The target is the phospholipase D-like domain-containing protein from Deinococcus radiodurans.

Target sequence: MRLGRHGIREVINFLQTCNTNGNLPDKIFIVSPYYTHAAGNKLLVSLINKGVKVSVLIQSEAWDNGSPSINQKLIIDLNNAVGKSIVKKCDDLHAKIFIFSYPDGSRETWIGSSNFTFKADGKIYYNSRKNIETIEKIVIDSQIEAELRQMWKSGVFV

Starting minibinder sequence: VNASDASFPDSFYILDEDGDDEIAQEFPRSLVREAEILAEEEGVVWYELVLNDGRTYEAFSLED

Predicted starting complex, target first:
Amino acid sequence: MRLGRHGIREVINFLQTCNTNGNLPDKIFIVSPYYTHAAGNKLLVSLINKGVKVSVLIQSEAWDNGSPSINQKLIIDLNNAVGKSIVKKCDDLHAKIFIFSYPDGSRETWIGSSNFTFKADGKIYYNSRKNIETIEKIVIDSQIEAELRQMWKSGVFV
Amino acid sequence: VNASDASFPDSFYILDEDGDDEIAQEFPRSLVREAEILAEEEGVVWYELVLNDGRTYEAFSLED
């Protein structure tokens, strides 16, 4: 487990690495109540254009906050990159989970306190006030996987 | 950088100064008097904005 101002930057750096080194996951699953990291979203769109499948689960309020919410704008861009909705909303979501699945069955998974937002990002150029966050890489077992499937199933496409 | 530039964004996204709100607020360019580019990377442009009412904010825009 990692405590500090590094936050979501670890996941963003991993997205950047995926884009540059050509070792592409076949699937990315993002669980984040708020989805406002515009730079991260551009990296995801780039990966979608390279054939990576992406699914996103957000908290209903992040979608329902209406225009001009940046959550909605980024999600519209993401759905447009695929040509269909790949984002679901669900009520009472507070989990922050980031899963990269590879063709060989391996996964890279982060959990913690950090939303997919600039506020949770440790990069100095994005925000002069940085959150103190926890983040941890974990191994998903079958029980965790079943819970993640239930979480996704409970959502509604936006 | 100035508002007469053809590439000047139609709107900016301002982060809450208190840092407790994870939802960026959109400000149309009509409310922005001046913008200075702070950084351009990862497909996002960061600005120091001066609003028409004189308040200043760090903000970003989305490039296509």

All structures and outcomes described here are computed predictions, and none has been checked by experiment.

## Variant 1: Positions 39 and 62

The first variant changes binder Ala39 to Arg and Leu62 to Val. Both are strand residues, resting against target Tyr125 and Lys73 respectively.

Predicted binding is improved, and this variant becomes the parent, the design on which subsequent mutations are made. Arg39 keeps the Tyr125 contact and adds a hydrogen bond to the backbone of target Lys123, while Val62 only grazes the target. Arginine's longer reach plausibly helps, though the mutations are not tested separately.

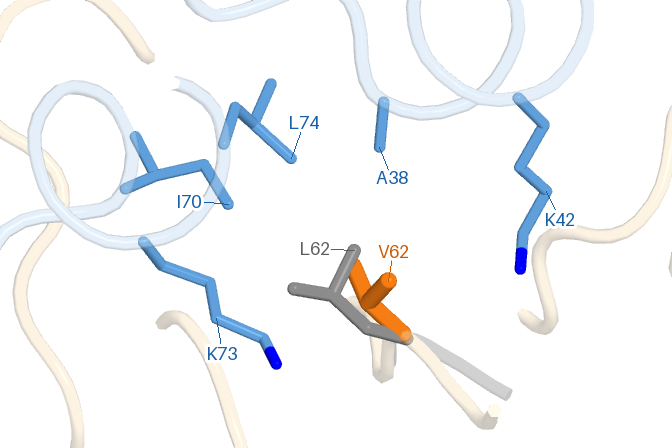
Binder Leu62 to Val near target Ala38, Lys42, Ile70 and Lys73, with the old side chain gray, the new one orange and target residues blue. Here and below, any dashes link polar atoms that lie close in one sampled model; only those that persist from model to model count as bonds in the text.

## Variant 2: Positions 18, 39, 42 and 60

The mutations are Asp18 to Ser, Arg39 to Tyr, Glu42 to Lys and Phe60 to Met. Asp18 brushes target Ser128, Arg39 holds target Lys123 and Tyr125, Glu42 pairs with target Arg9, and Phe60 lies against target Ile70 and Phe118.

Computed binding drops sharply, so the parent stays. No reliable complex emerges to inspect, but placing lysine beside a positively charged target arginine is one possible cause.

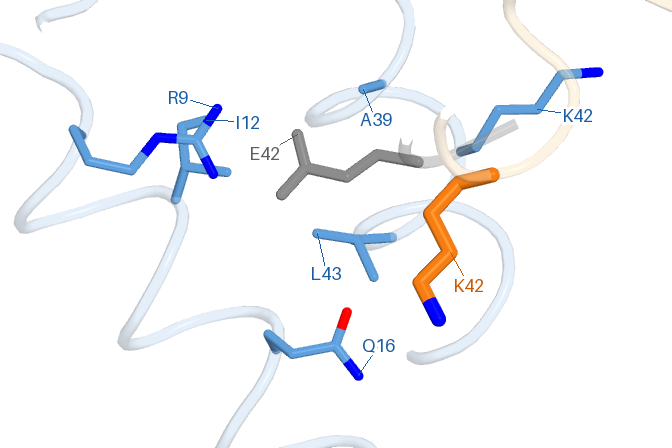
Binder Glu42 to Lys, with target Arg9, Gln16, Ala39 and Lys42.

## Variant 3: Positions 23 and 58

Binder Ile23, a loop residue without a stable contact, goes to Arg, and Glu58 goes to His. Glu58 touches target Ile124 and Tyr126 and hydrogen-bonds to the target backbone at Tyr125 and Tyr126.

The modelled interaction gets stronger, making this the new parent. Arg23 forms a hydrogen bond with target Tyr34 and a salt bridge with target Glu61, whereas His58 only skims Tyr126. Arginine's new polar partners offer the likeliest explanation.

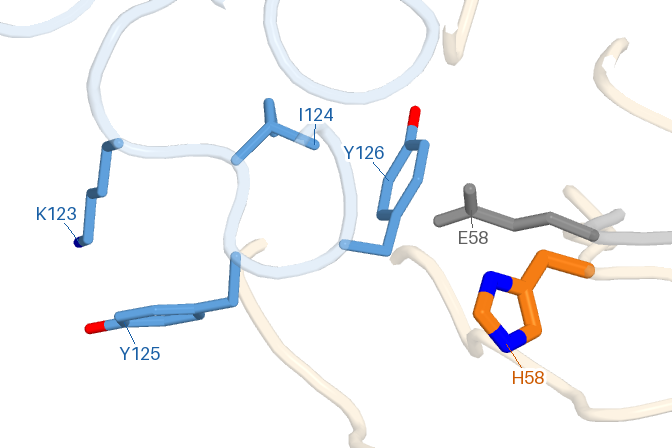
Binder Glu58 to His beside target Lys123, Ile124, Tyr125 and Tyr126.

## Variant 4: Positions 21 and 46

Next come Asp21 to Glu and Trp46 to Met. From its loop, Asp21 hydrogen-bonds to target Thr36 and the backbone of target Phe118 and Lys119. Trp46 sits against target Phe118, Ile124 and Tyr126.

Predicted binding is greatly reduced, and both mutations are dropped. The new residues retain these partners, so the contacts explain little. The longer glutamate may fit poorly, or methionine may fill less space than the broad tryptophan ring.

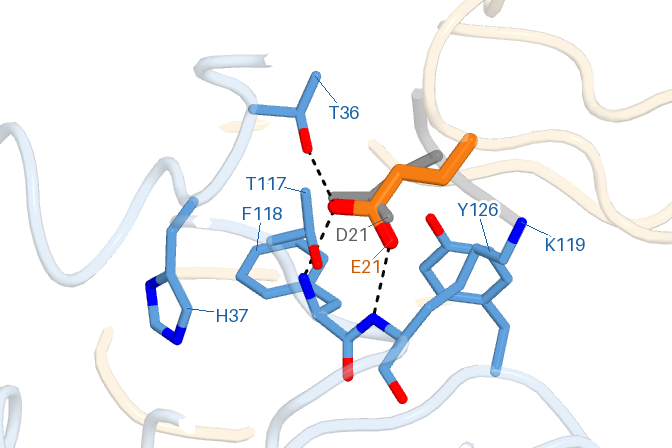
Binder Asp21 to Glu among target Thr36, Thr117, Phe118, Lys119 and Tyr126.

## Variant 5: Positions 21 and 25

This variant combines Asp21 to Asn with Gln25 to Leu. Asp21 makes the hydrogen bonds just described, and Gln25 touches target Gly66.

The modelled interaction becomes much weaker, and the parent is kept. Asn21 loses those bonds, retaining only a faint contact with target Lys119, and Leu25 finds no lasting partner. A charged carboxylate probably accepts hydrogen bonds from the target backbone better than a neutral amide does.

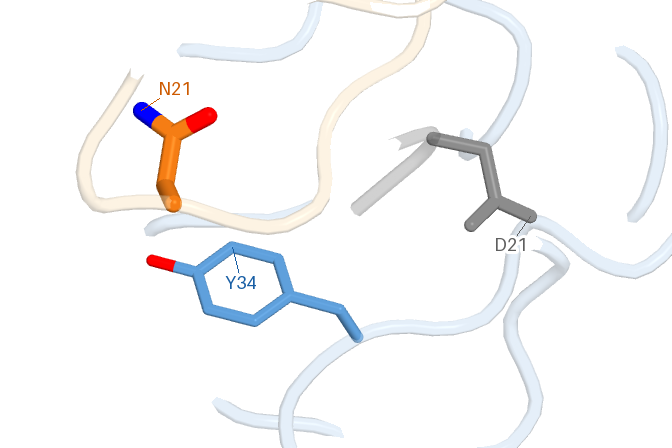
Binder Asp21 to Asn near target Tyr34, with the old binder overlaid on the new pose.

## Variant 6: Positions 20 and 42

Two binder loop acids change, Asp20 to Leu and Glu42 to Gln. Asp20 forms a salt bridge with target Lys119, and Glu42 does so with target Arg9 and Lys123.

Computed binding goes down, and neither mutation is retained. Leu20 still touches Lys119, and Gln42 settles against target Ala39 and Leu43. Neither can form salt bridges, which may account for the decline.

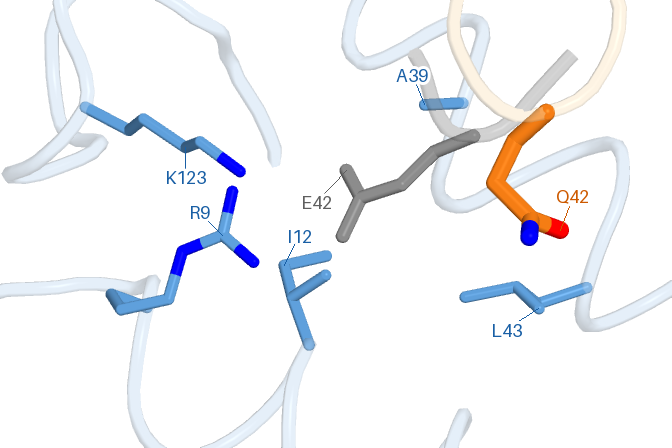
Binder Glu42 to Gln, with target Arg9, Ala39, Leu43 and Lys123.

## Variant 7: Positions 8 and 20

Here the mutations are Phe8 to Leu and Asp20 to Asn. Phe8 has no consistent target contact, while Asp20 pairs with target Lys119.

Predicted binding is improved, and both mutations carry forward. Leu8 remains off the interface, and Asn20 touches Lys119 without a salt bridge. The gain has no obvious structural cause, but a charge at position 20 is evidently dispensable, which points suspicion in the previous variant toward Gln42 or the nonpolar Leu20.

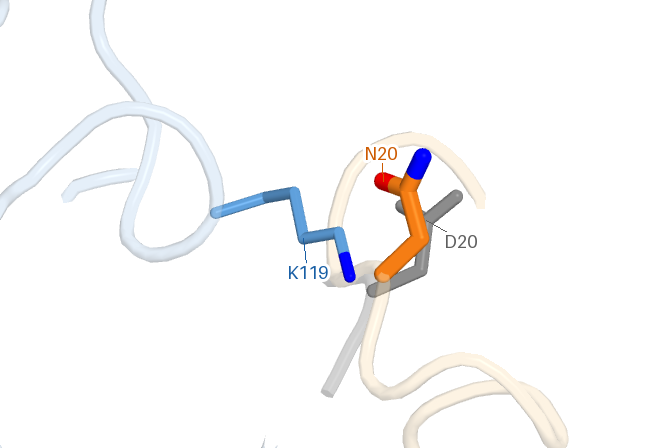
Binder Asp20 to Asn next to target Lys119.

## Variant 8: Positions 21 and 42

Binder Asp21 goes to Trp and Glu42 to Phe. Asp21 is bonded to target Thr36, Phe118 and Lys119, while Glu42 pairs with target Arg9 and touches target Ala39.

Computed binding falls steeply, leaving the parent in place. The model cannot position this binder with confidence. Bulky aromatic rings presumably cannot replace the hydrogen bonds and charge pairing of these acids.

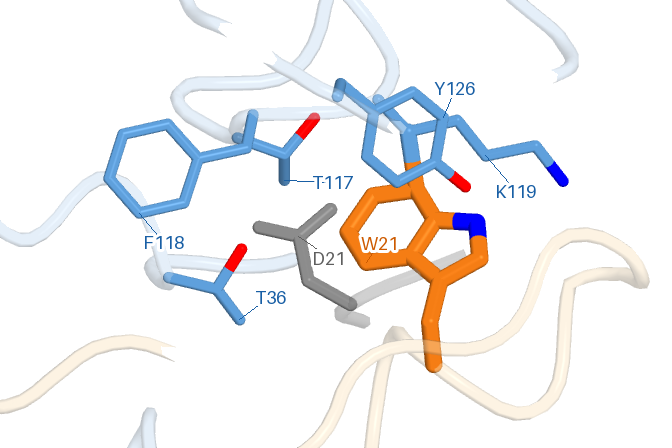
Binder Asp21 to Trp, with target Thr36, Thr117, Phe118, Lys119 and Tyr126.

## Variant 9: Positions 15, 23, 26 and 58

The mutations are Leu15 to Phe, Arg23 to His, Glu26 to Leu and His58 to Arg. Leu15 and His58 touch target Tyr126, Arg23 engages target Tyr34 and Glu61, and Glu26 shares a backbone hydrogen bond with target Pro68.

The modelled interaction gets weaker, so the set is discarded. Phe15 touches target Phe118 instead, Leu26 keeps the backbone bond, and Arg58 bonds to the Tyr126 backbone. His23 merely leans on Tyr34, making the loss of arginine's polar contacts a likely contributor.

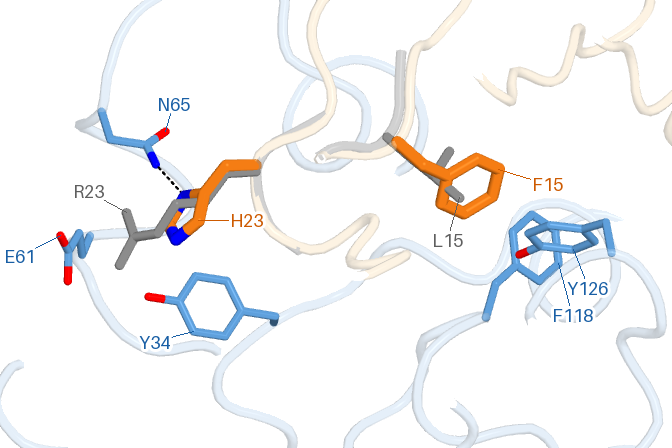
Binder Arg23 to His and Leu15 to Phe, with target Tyr34, Glu61, Phe118 and Tyr126.

## Variant 10: Positions 14, 26, 40 and 42

This variant carries Ile14 to Leu, Glu26 to Leu, Glu40 to Arg and Glu42 to Asp. Ile14 and Glu40 make no regular target contact, Glu26 lies along target Pro68, and Glu42 pairs with target Arg9.

Computed binding goes up, and the variant takes over as parent. Leu14 and Arg40 stay clear of the target, and Leu26 preserves the Pro68 contacts. Asp42 now forms a salt bridge with target Lys123 and a hydrogen bond with target Tyr125. The shorter acid may suit this pair, although the other mutations could contribute.

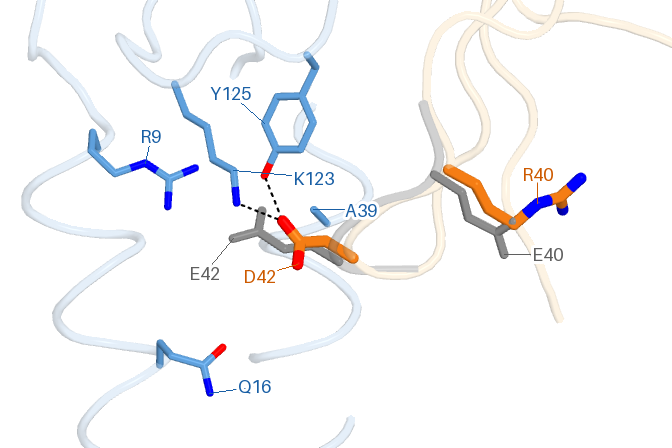
Binder Glu42 to Asp and Glu40 to Arg, with target Arg9, Lys123 and Tyr125.

## Variant 11: Positions 13 and 42

Binder Tyr13 goes to Glu and Asp42 to Tyr. Tyr13 extends from the first strand across target Ser69, Ile70 and Lys73, while Asp42 holds target Lys123 and Tyr125.

Predicted binding is strongly reduced, and the parent stands. Glu13 keeps only Ile70, and Tyr42 turns toward target Gln16, Ala39 and Leu43. Binder Asp18, Gly19 and Ala24 also lose backbone hydrogen bonds, suggesting that the disturbance spreads beyond the lost ring and salt bridge.

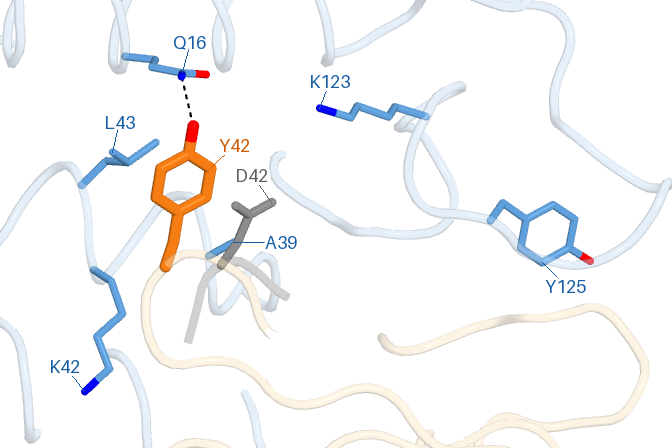
Binder Asp42 to Tyr, with target Gln16, Ala39, Leu43, Lys123 and Tyr125.

## Variant 12: Positions 27 and 37

The mutations Phe27 to Ile and Ile37 to Met affect binder strand residues that have no persistent target contact.

Predicted binding is essentially unchanged, and the parent is retained. Neither new side chain engages the target, so these hydrophobic exchanges probably leave the binding surface undisturbed.

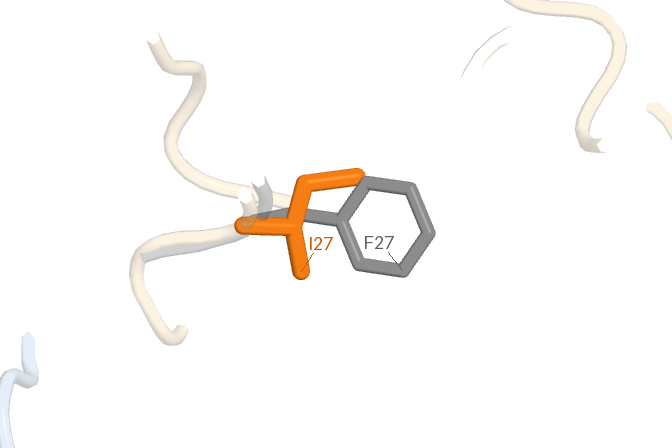
Binder Phe27 to Ile, with no target residue near enough to be shown.

## Variant 13: Positions 22 and 58

This variant pairs Glu22 to Tyr with His58 to Arg. Glu22 rests on target Tyr34 and bonds through its backbone to target Asn71. His58 touches target Tyr126 and Asn127.

Computed binding goes down, so the mutations are set aside. Tyr22 adds contacts with target Thr117, Lys119 and Asn131, and Arg58 bonds to the Tyr126 backbone. However, binder Asp18 and Gly19 lose backbone hydrogen bonds, so the larger side chains may gain their contacts by displacing this loop.

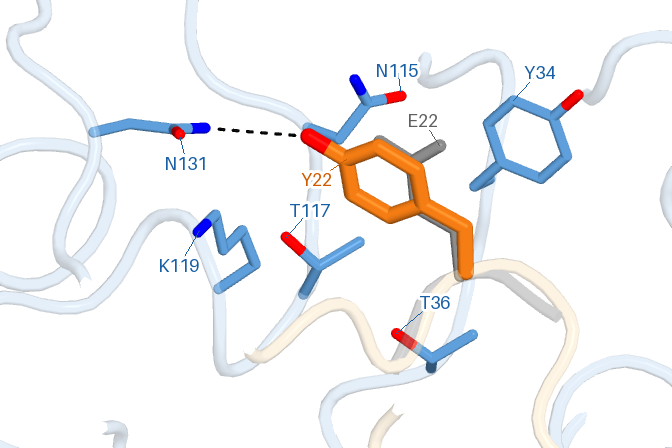
Binder Glu22 to Tyr, with target Tyr34, Thr117, Lys119 and Asn131.

## Variant 14: Positions 13, 15, 24 and 60

The mutations are Tyr13 to Trp, Leu15 to Asn, Ala24 to Gly and Phe60 to Leu. Tyr13 and Phe60 both touch target Ile70, Ala24 shares a backbone hydrogen bond with it, and Leu15 meets target Tyr126.

The modelled interaction weakens considerably, and nothing carries forward. Trp13, Gly24 and Leu60 keep their partners, but Asn15 loses Tyr126, and binder Asp18 and Gly19 each lose a backbone bond. Poorer hydrophobic packing and a more flexible loop are both plausible causes.

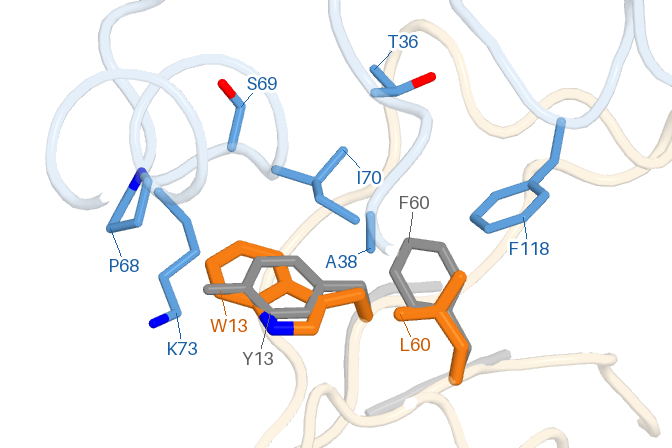
Binder Tyr13 to Trp and Phe60 to Leu, with target Ser69, Ile70, Lys73 and Phe118.

## Variant 15: Positions 13 and 21

Binder Tyr13 goes to Met and Asp21 to Asn. Tyr13 covers target Ser69, Ile70 and Lys73, and Asp21 bonds to target Thr36, Phe118 and Lys119.

Predicted binding is severely reduced, and the parent remains. No trustworthy pose is obtained. The result fits the earlier loss of hydrogen bonds with Asn21, though removing the tyrosine ring may also matter.

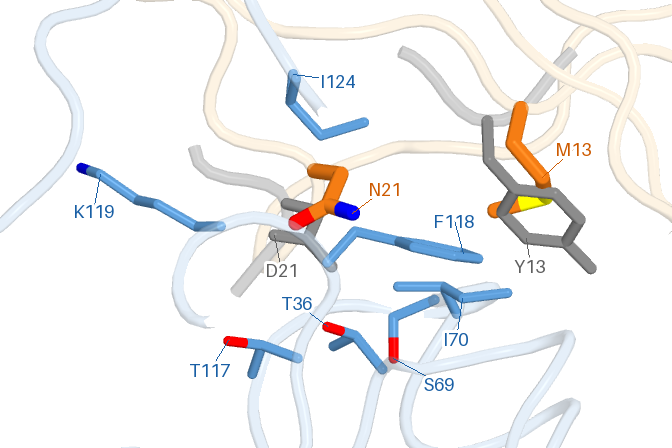
Binder Asp21 to Asn and Tyr13 to Met, with target Thr36, Ile70, Phe118 and Lys119.

## Variant 16: Positions 26 and 44

Next are Leu26 to Met and Val44 to Phe. Leu26 lies along target Pro68, and Val44 sits against target Ala38 and Ala39 in a helix.

Computed binding goes down substantially, so the variant is dropped. Met26 keeps its contacts, while Phe44 leaves Ala39 and reaches target Ile70 and Phe118. Binder Leu15, Asp18 and Gly19 lose contacts, suggesting that the ring wedges the surfaces apart.

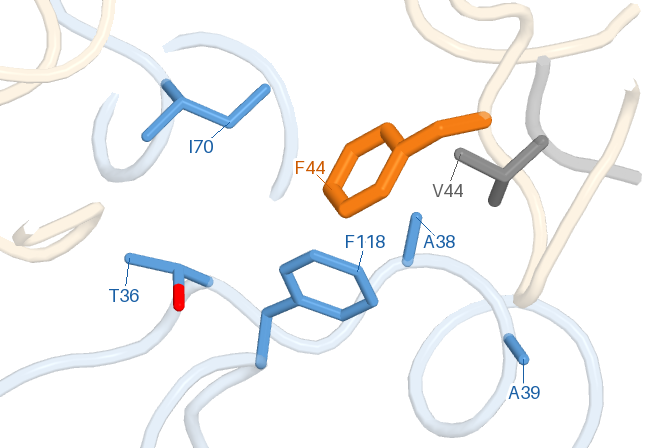
Binder Val44 to Phe, with target Ala38, Ala39, Ile70 and Phe118.

## Variant 17: Positions 24 and 58

The mutations are Ala24 to Glu and His58 to Leu. Ala24 bonds backbone to backbone with target Ile70, and His58 touches target Tyr126 and Asn127.

The modelled interaction is far weaker, and the parent is kept. With the binder's placement uncertain, the cause is too. Glutamate may crowd the close backbone pairing, or leucine may suit the partly polar surroundings poorly.

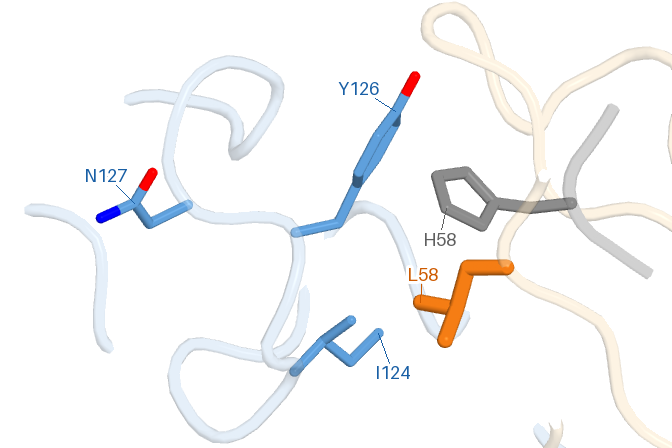
Binder His58 to Leu, with target Ile124, Tyr126 and Asn127.

## Variant 18: Positions 22 and 60

Binder Glu22 goes to Val and Phe60 to Gln. Glu22 contacts target Tyr34 and Asn71, while Phe60 lies against target Ile70 and Phe118.

Predicted binding is heavily reduced, and the mutations are not adopted. The model finds no dependable arrangement. Glutamine is probably a poor match for this hydrophobic patch, and branched valine might distort the loop.

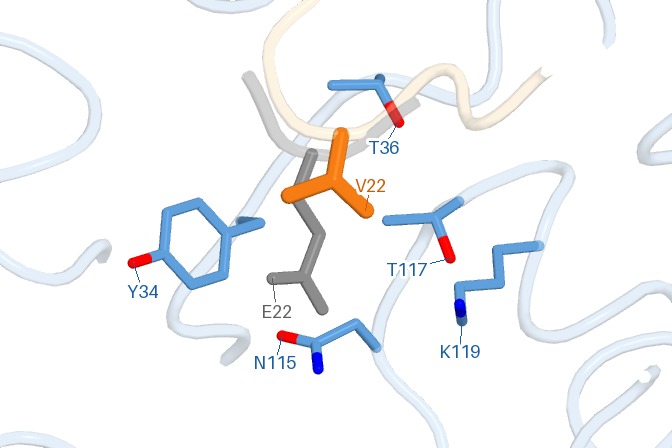
Binder Glu22 to Val, with target Tyr34, Thr36, Asn115, Thr117 and Lys119.

## The resulting design

The best design overall is variant 10, which includes the mutations from variants 1, 3 and 7. Its predicted binding is far stronger than that of the starting design, and its interface is modelled with confidence.

Final sequence: VNASDASLPDSFYLLDEDGNDERAQLFPRSLVREAEILRREDGVVWYELVLNDGRTYHAFSVED

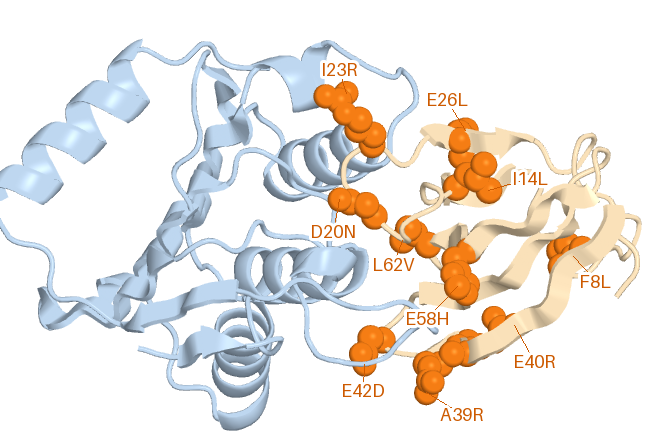
The final complex, with the target pale blue, the binder pale orange and side chains that differ from the start as orange spheres.

## What the target wants from a binder

Since every variant combines mutations, preferences at individual positions are inferences. The predictions favor a binder loop and adjoining strand, residues 18 to 26, held by hydrogen bonds that often involve the backbone. They favor aspartate at 21, facing target Thr36 and the Phe118 and Lys119 backbone, and arginine at 23, reaching target Tyr34 and Glu61. Glu22 and the small Ala24 appear worth keeping, while position 20 needs no charge.

Around target Ile70, Phe118 and Tyr126, the predictions favor the binder's aromatic Tyr13, Trp46 and Phe60, supported by Leu15 and His58, with a compact Val44 against the target helix. Near target Lys123 and Tyr125, they favor Arg39 and an acid at 42, with aspartate in the best design.

The changes to avoid, according to these predictions, are replacing Asp21 even conservatively, removing the negative charge at 42, swapping out the interface aromatics, and adding bulk at 22, 24 or 44 that could cost the loop its backbone hydrogen bonds.